Engineer: The target is an OmpA-like domain-containing protein from Pseudomonadota, possibly just one domain of it.

Target sequence: MIAVGHTDSVGSDAYNEKLSVKRSEAVKAYLADKGIDASKIYTEGKGEKQPVADNKSADGRAQNRRVEIEVVGTRAK

The binder is a nanobody, starting as: QVQLQESGGGTVQPGGSLKLSCSAAPEIAQEALDMGWFRQAPGQEREFVAGILWIIGAPYYADSVKGRFTISRDNAMNAVYLQMNSVKAEDTAVYYCAAALNGILARRPEEYDYWGQGTQVTVSS

Where does it sit?

Analyst: Mainly along the target's helical surface from Tyr15 to Asp33, with further contacts at Asp8 and from Arg65 to Val67. All structures and binding effects here are computed, and none is measured. Numbering is sequential along each chain, with no antibody scheme.

Engineer: Round 1 makes E31V, I56M and L105M in the binder. Glu31 in CDR1 hydrogen-bonds to target Tyr15, Ile56 in CDR2 touches target Val27 and Tyr30, and Leu105 in CDR3 meets target Tyr30 and Asp33. Would you expect these substitutions to destabilise the complex?

Analyst: Yes, it is likely destabilised, so the starting design remains our baseline, the best so far. Both methionines keep the old partners, while Val31 rests against Tyr15 without a hydrogen bond. That loss may be the cost, though it isn't isolated.

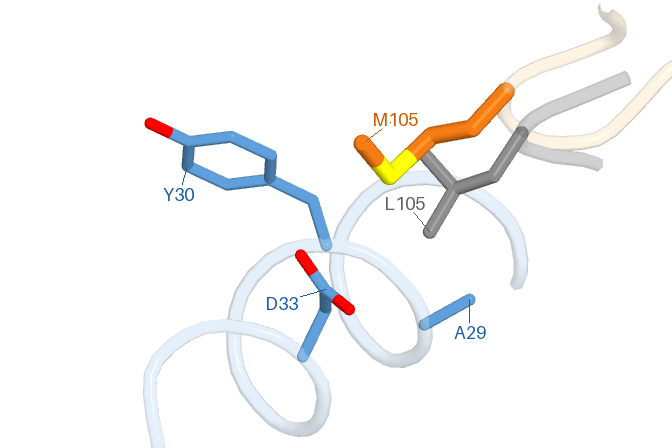
L105M beside target Ala29, Tyr30 and Asp33, with the old side chain gray, the new one orange and target residues blue. In every panel, a dashed line is a polar contact in that particular model; the discussion ignores those that don't recur across predictions.

Engineer: Round 2 tries E31N and L33I. Glu31 bonds to target Tyr15, and Leu33 lies against target Lys22. Is binding better, or not?

Analyst: Better, the predictions say, and both substitutions enter the baseline. Asn31 keeps the hydrogen bond, and Ile33 touches target Arg23 as well as Lys22. Binder Gln30 picks up target Arg65, while Leu105 trades target Asp33 for Ala29. Isoleucine's branching may fit better against the hydrocarbon stems of lysine and arginine, but either substitution could be responsible.

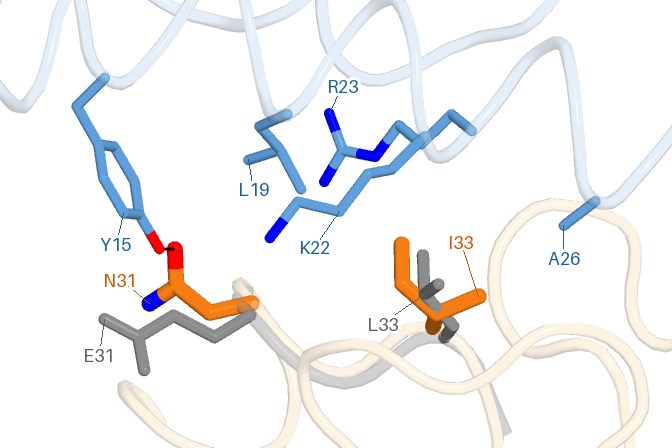
L33I and E31N near target Tyr15, Lys22 and Arg23.

Engineer: Round 3 combines L53Q, I55Y and N102V. Leu53 covers target Ala26, Val27 and Tyr30; Ile55 meets target Arg23, Arg65, Arg66 and Val67; Asn102 hydrogen-bonds to target Lys22. Does this weaken binding?

Analyst: Yes, greatly, by prediction. The binder can't be placed reliably, so its new contacts are unknown. A polar group on a hydrophobic patch, a bulky ring and a removed hydrogen bond are all plausible causes.

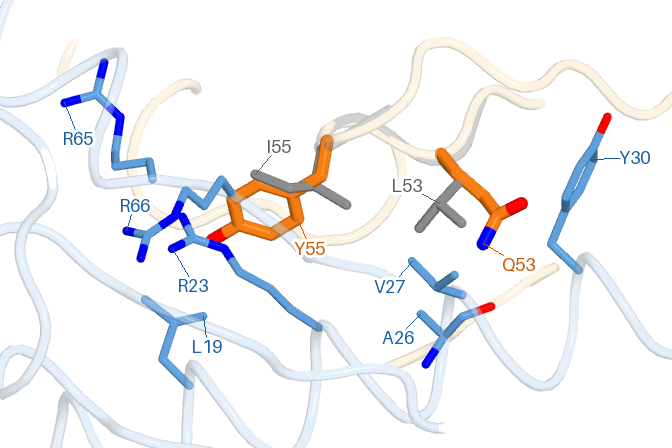
I55Y and L53Q laid onto the earlier design's pose, near target Arg23, Val27, Tyr30 and Arg65.

Engineer: Round 4 brings Q30G, A58S and L105D. Binder Gln30 has a backbone hydrogen bond with target Arg23 and touches Arg65. Ala58 and Leu105 both meet target Tyr30, the leucine also reaching Ala29. Does the binder attach better than before?

Analyst: No, it is predicted to attach far less well, with no dependable pose. Aspartate may be unwelcome near target Asp33, and glycine may loosen CDR1.

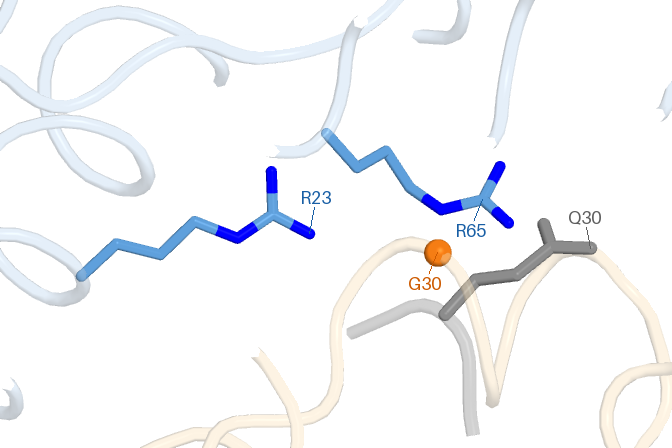
Q30G beside target Arg23 and Arg65.

Engineer: Round 5 is N31E, I33L and P59A. Asn31 bonds to target Tyr15, Ile33 contacts target Lys22 and Arg23, and Pro59 grazes target Tyr30. Compared with the baseline, has binding improved?

Analyst: No, predicted binding has declined. Glu31 still bonds to Tyr15, Leu33 exchanges target Arg23 for Ala26, and Ala59 has no consistent contact. Binder Asn75 gains hydrogen bonds, but Leu53 loses target Val27. This fits a preference for the asparagine and isoleucine pair, although removing the proline may contribute.

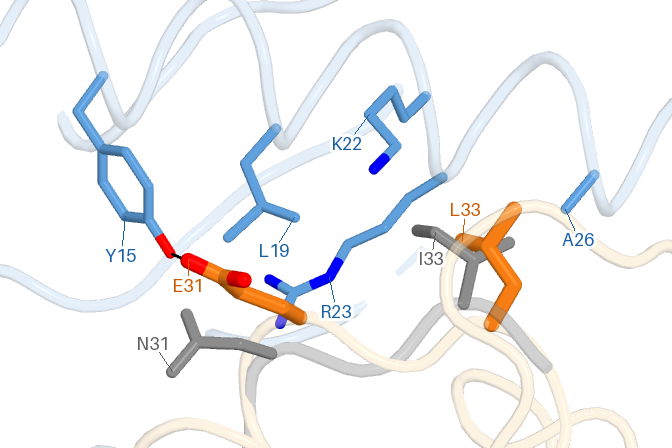
I33L and N31E near target Tyr15, Lys22, Arg23 and Ala26.

Engineer: Round 6 pairs I33E with L53M. Ile33 sits on target Lys22 and Arg23, and Leu53 on target Ala26, Val27 and Tyr30. Would you expect a less stable complex?

Analyst: Yes, likely much less stable, and no convincing pose emerges. Glutamate looks complementary to those basic residues, but this spot may need nonpolar packing against their stems. The methionine's share is unknown.

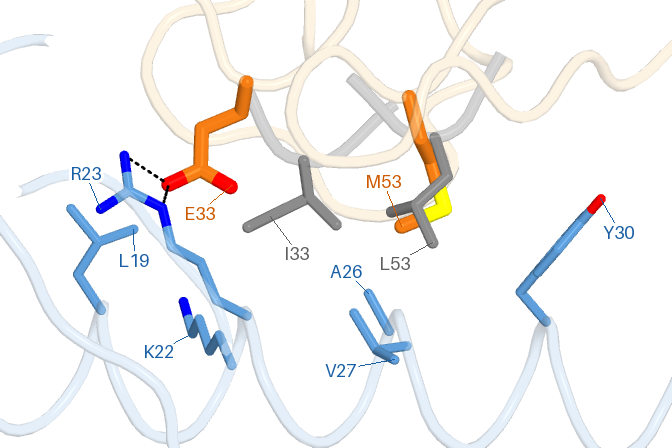
L53M and I33E near target Lys22, Arg23, Val27 and Tyr30.

Engineer: Round 7 makes I33E alongside I55E, replacing the isoleucine on target Lys22 and Arg23 and the one on target Arg23, Arg65, Arg66 and Val67. Does that weaken binding?

Analyst: Yes, the predicted loss is large, again without a trustworthy pose. Nearby positive charges apparently don't compensate for stripping water from the carboxylates and giving up hydrophobic packing.

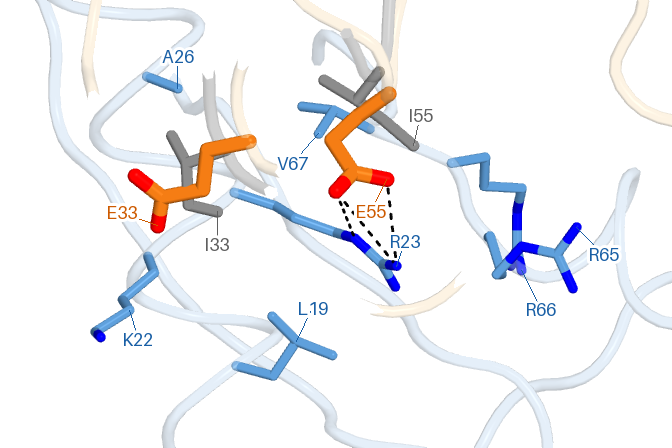
I55E and I33E among target Lys22, Arg23, Arg65 and Arg66.

Engineer: Round 8 introduces I56P, A58W and L105M. All three old residues touch target Tyr30, with Ile56 also on target Val27 and Leu105 on target Ala29. Does the binder attach better?

Analyst: Yes, it is predicted to attach better, and this becomes the baseline. Trp58 spans target Val27, Tyr30 and Leu31, Pro56 keeps Val27, and Met105 meets target Tyr30 and Asp33. Binder Pro59 gains a backbone hydrogen bond to Tyr30. The broad indole plausibly buries hydrophobic surface that alanine can't reach, though this round doesn't separate the substitutions.

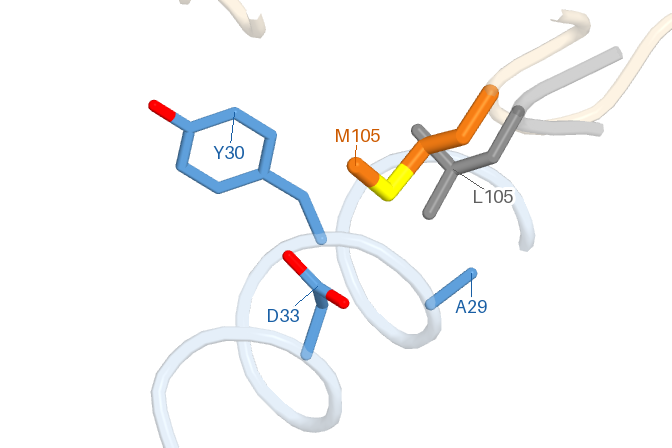
L105M beside target Ala29, Tyr30 and Asp33.

Engineer: Round 9 tries I55L and L101Q. Ile55 now touches target Arg23, Arg65 and Arg66, while Leu101 only brushes target Lys22. Is binding better, or not?

Analyst: It is predicted to be worse. Gln101 makes a backbone hydrogen bond with Lys22, but Leu55 loses Arg66, and binder Pro56 loses target Val27. Leucine's different branching may suit the arginine cluster less well.

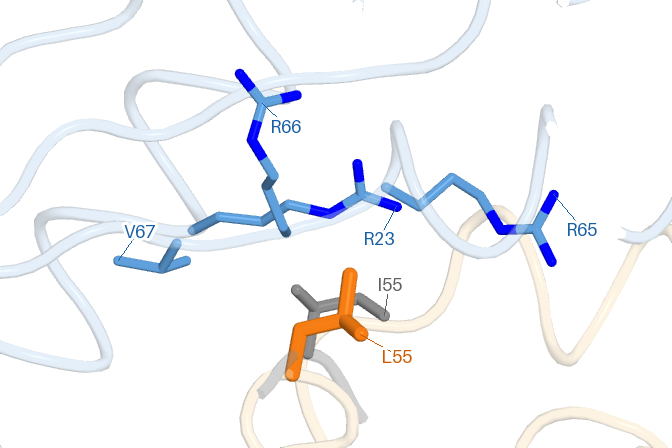
I55L among target Arg23, Arg65, Arg66 and Val67.

Engineer: Round 10 is Q30N, P56A and P59L. Binder Gln30 touches target Val10 and has its backbone bond with Arg23. Pro56 rests on target Val27, and Pro59 bonds to target Tyr30. Has binding improved over the baseline?

Analyst: No, computed binding has declined sharply, leaving no reliable pose to inspect. Prolines restrict the backbone, so replacing both may cost CDR2 its shape. The shorter side chain at binder position 30 could also matter.

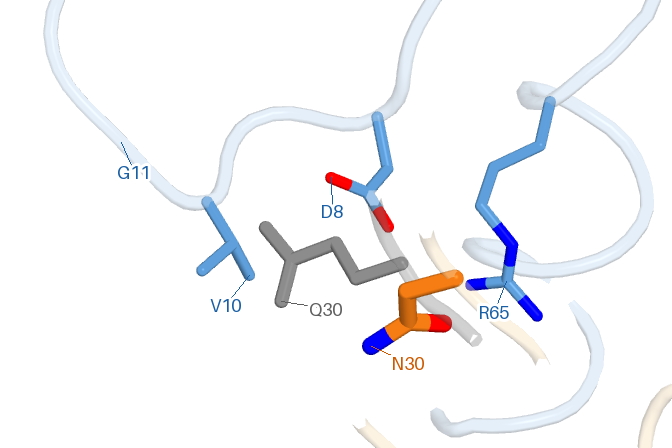
Q30N near target Asp8, Val10, Gly11 and Arg65.

Engineer: Round 11 makes W58A and M105L. Trp58 covers target Val27, Tyr30 and Leu31, and Met105 touches target Tyr30 and Asp33. Would you expect this to destabilise the complex?

Analyst: Yes, it is likely destabilised a great deal. Ala58 reaches only Tyr30, and binder Pro59 loses its backbone bond. Leu105 keeps methionine's partners and adds target Ala29, which makes the missing tryptophan the likelier cause.

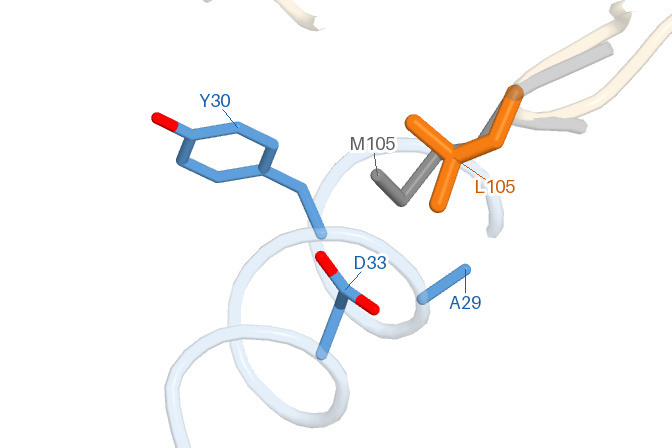
M105L beside target Ala29, Tyr30 and Asp33.

Engineer: Round 12 pairs N31S with L53H. Asn31 bonds to and lies against target Tyr15, while Leu53 contacts target Ala26, Val27 and Tyr30. Is binding better afterwards?

Analyst: No, it is far worse as modelled. Ser31 preserves the hydrogen bond but loses the packing, and His53 loses Val27. A polar, rigid imidazole may fit this hydrophobic spot poorly, though such modest contact changes don't fully explain the drop.

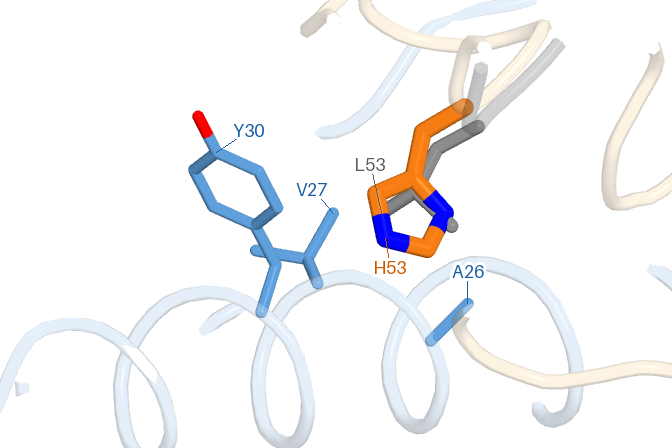
L53H beside target Ala26, Val27 and Tyr30.

Engineer: Round 13 combines L53M, W58M and L101W. Leu53 and Trp58 share target Val27 and Tyr30, extending to target Ala26 and Leu31 respectively. Leu101 skims target Lys22. Does this weaken binding?

Analyst: Yes, severely, in the prediction. Met53 keeps leucine's partners, and Trp101 hardly reaches target Tyr15 and Lys22. Met58 holds only Tyr30, and binder Pro59 again loses its bond. A flexible hydrophobic chain seems a poor replacement for the broad ring.

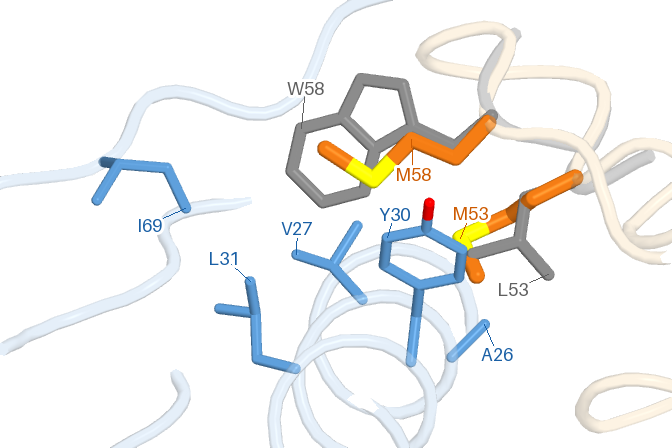
L53M and W58M near target Ala26, Val27, Tyr30 and Leu31.

Engineer: Round 14 brings W58Y and P59V. Trp58 lies across target Val27, Tyr30 and Leu31, and Pro59 has its backbone bond to that tyrosine. Does the binder attach better than before?

Analyst: No, it is expected to attach less well. Tyr58 keeps Val27 and Tyr30 but misses Leu31, and Val59 merely grazes Tyr30. The decline is milder than in the rounds replacing Trp58 with alanine or methionine, suggesting that a smaller ring does part of the job.

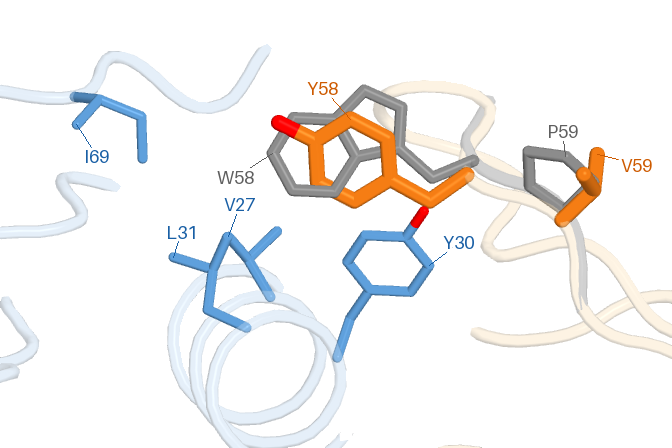
W58Y and P59V near target Val27, Tyr30 and Leu31.

Engineer: Round 15 tries L53V and M105Y. Leu53 touches target Ala26, Val27 and Tyr30, and Met105 meets target Tyr30 and Asp33. Against the baseline, has binding improved?

Analyst: Yes, predicted binding has improved, and both are carried forward. Val53 keeps Ala26 and Tyr30. Tyr105 lies against target Ala29, Tyr30 and Asp33 and hydrogen-bonds to that aspartate, which also gains a salt bridge with binder Arg107. Binder Ile104 adds target Lys22 and Glu25, while Gln30 and Asn75 lose some contacts. The polar network around Asp33 may explain the gain, but valine's part isn't isolated.

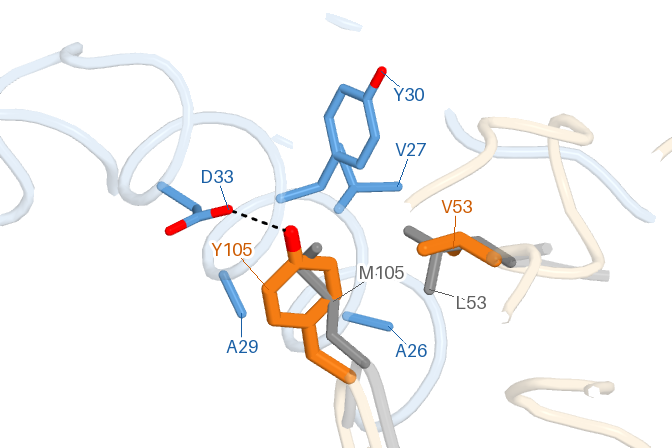
M105Y and L53V near target Ala26, Ala29, Tyr30 and Asp33.

Engineer: Round 16 is I55T and Y105M. Ile55 contacts target Arg23, Arg65 and Arg66; Tyr105 covers target Ala29 and Tyr30 and bonds to Asp33. Would you expect destabilisation?

Analyst: Yes, the complex is likely less stable. Thr55 loses Arg65, Met105 loses Ala29 and the hydrogen bond, and binder Arg107 loses its salt bridge. Tyrosine may organise that network, although threonine's polarity could also cost something.

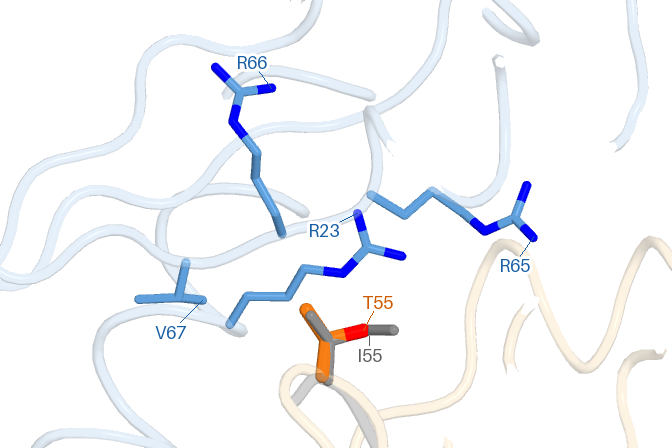
I55T among target Arg23, Arg65, Arg66 and Val67.

Engineer: Round 17 makes I104A and Y105F. Ile104 rests on target Lys22, Glu25 and Ala26, and Tyr105 on target Ala29, Tyr30 and Asp33. Is binding better, or not?

Analyst: Worse, by prediction. Ala104 only brushes target Ala26 and Ala29. Phe105 still touches Tyr30 and Asp33 but has no hydroxyl for the hydrogen bond, and binder Arg107's salt bridge disappears again. Both the hydroxyl and isoleucine's bulk may matter.

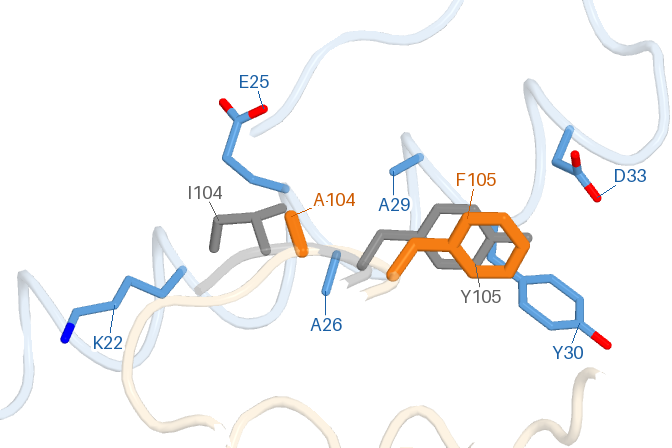
Y105F and I104A near target Lys22, Glu25, Tyr30 and Asp33.

Engineer: Round 18 pairs I55V with W58A. Ile55 meets target Arg23, Arg65 and Arg66, and Trp58 spans target Val27, Tyr30 and Leu31. Does this weaken binding?

Analyst: Yes, predicted binding is much weaker. Val55 exchanges target Arg65 for Val67, Ala58 retains only Tyr30, and binder Val53 loses both its partners. As in round 11, the suspicion falls on removing tryptophan, which may also support neighbouring packing.

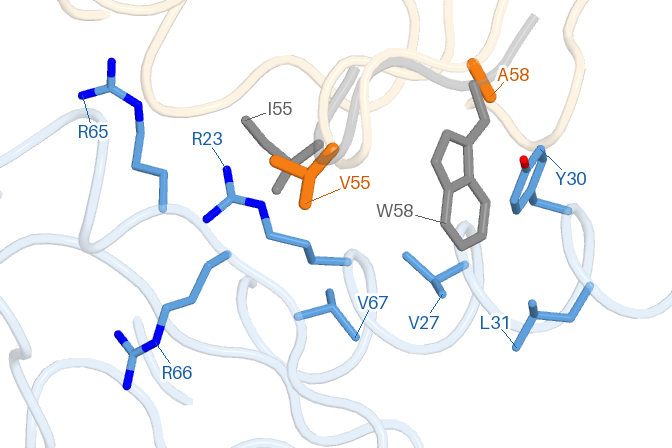
I55V and W58A near target Arg23, Val27, Tyr30, Leu31 and Arg65.

Engineer: Which design is best overall?

Analyst: The one from round 15, carrying E31N, L33I, L53V, I56P, A58W and L105Y relative to the start. It is predicted to bind far better than the starting design, with a confidently modelled interface.

Its sequence is: QVQLQESGGGTVQPGGSLKLSCSAAPEIAQNAIDMGWFRQAPGQEREFVAGIVWIPGWPYYADSVKGRFTISRDNAMNAVYLQMNSVKAEDTAVYYCAAALNGIYARRPEEYDYWGQGTQVTVSS

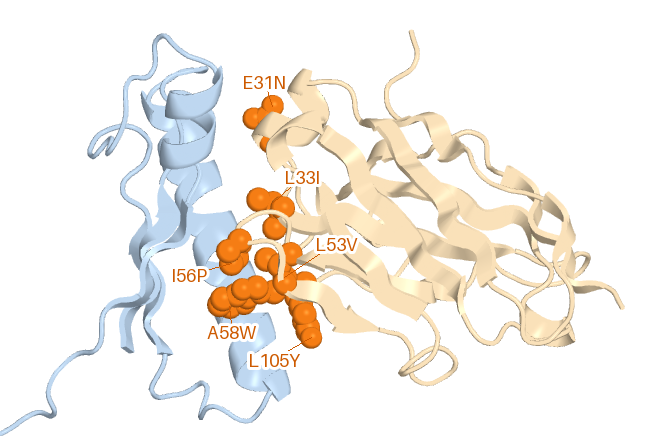
The whole final complex, with the target pale blue, the binder pale orange and side chains that differ from the start as orange spheres.

Engineer: What does this target want from a binder?

Analyst: The predictions favor a hydrophobic centre with polar bonds at either end. In CDR2, that means tryptophan at 58 across target Val27, Tyr30 and Leu31, valine or leucine at 53, and isoleucine at 55 against the target's arginines, with prolines at 56 and 59.

In CDR1, they favor asparagine at 31 bonding to target Tyr15, isoleucine at 33 against target Lys22 and Arg23, and keeping Gln30. In CDR3, they favor Tyr105 and Arg107 engaging target Asp33, with Ile104 along the helix and Asn102 bonding to target Lys22.

They argue against shrinking binder position 58, putting polar residues at 53, or placing acids at 33, 55 or 105, even where basic target residues are close. Because the substitutions always come in groups, each single-position preference remains an inference.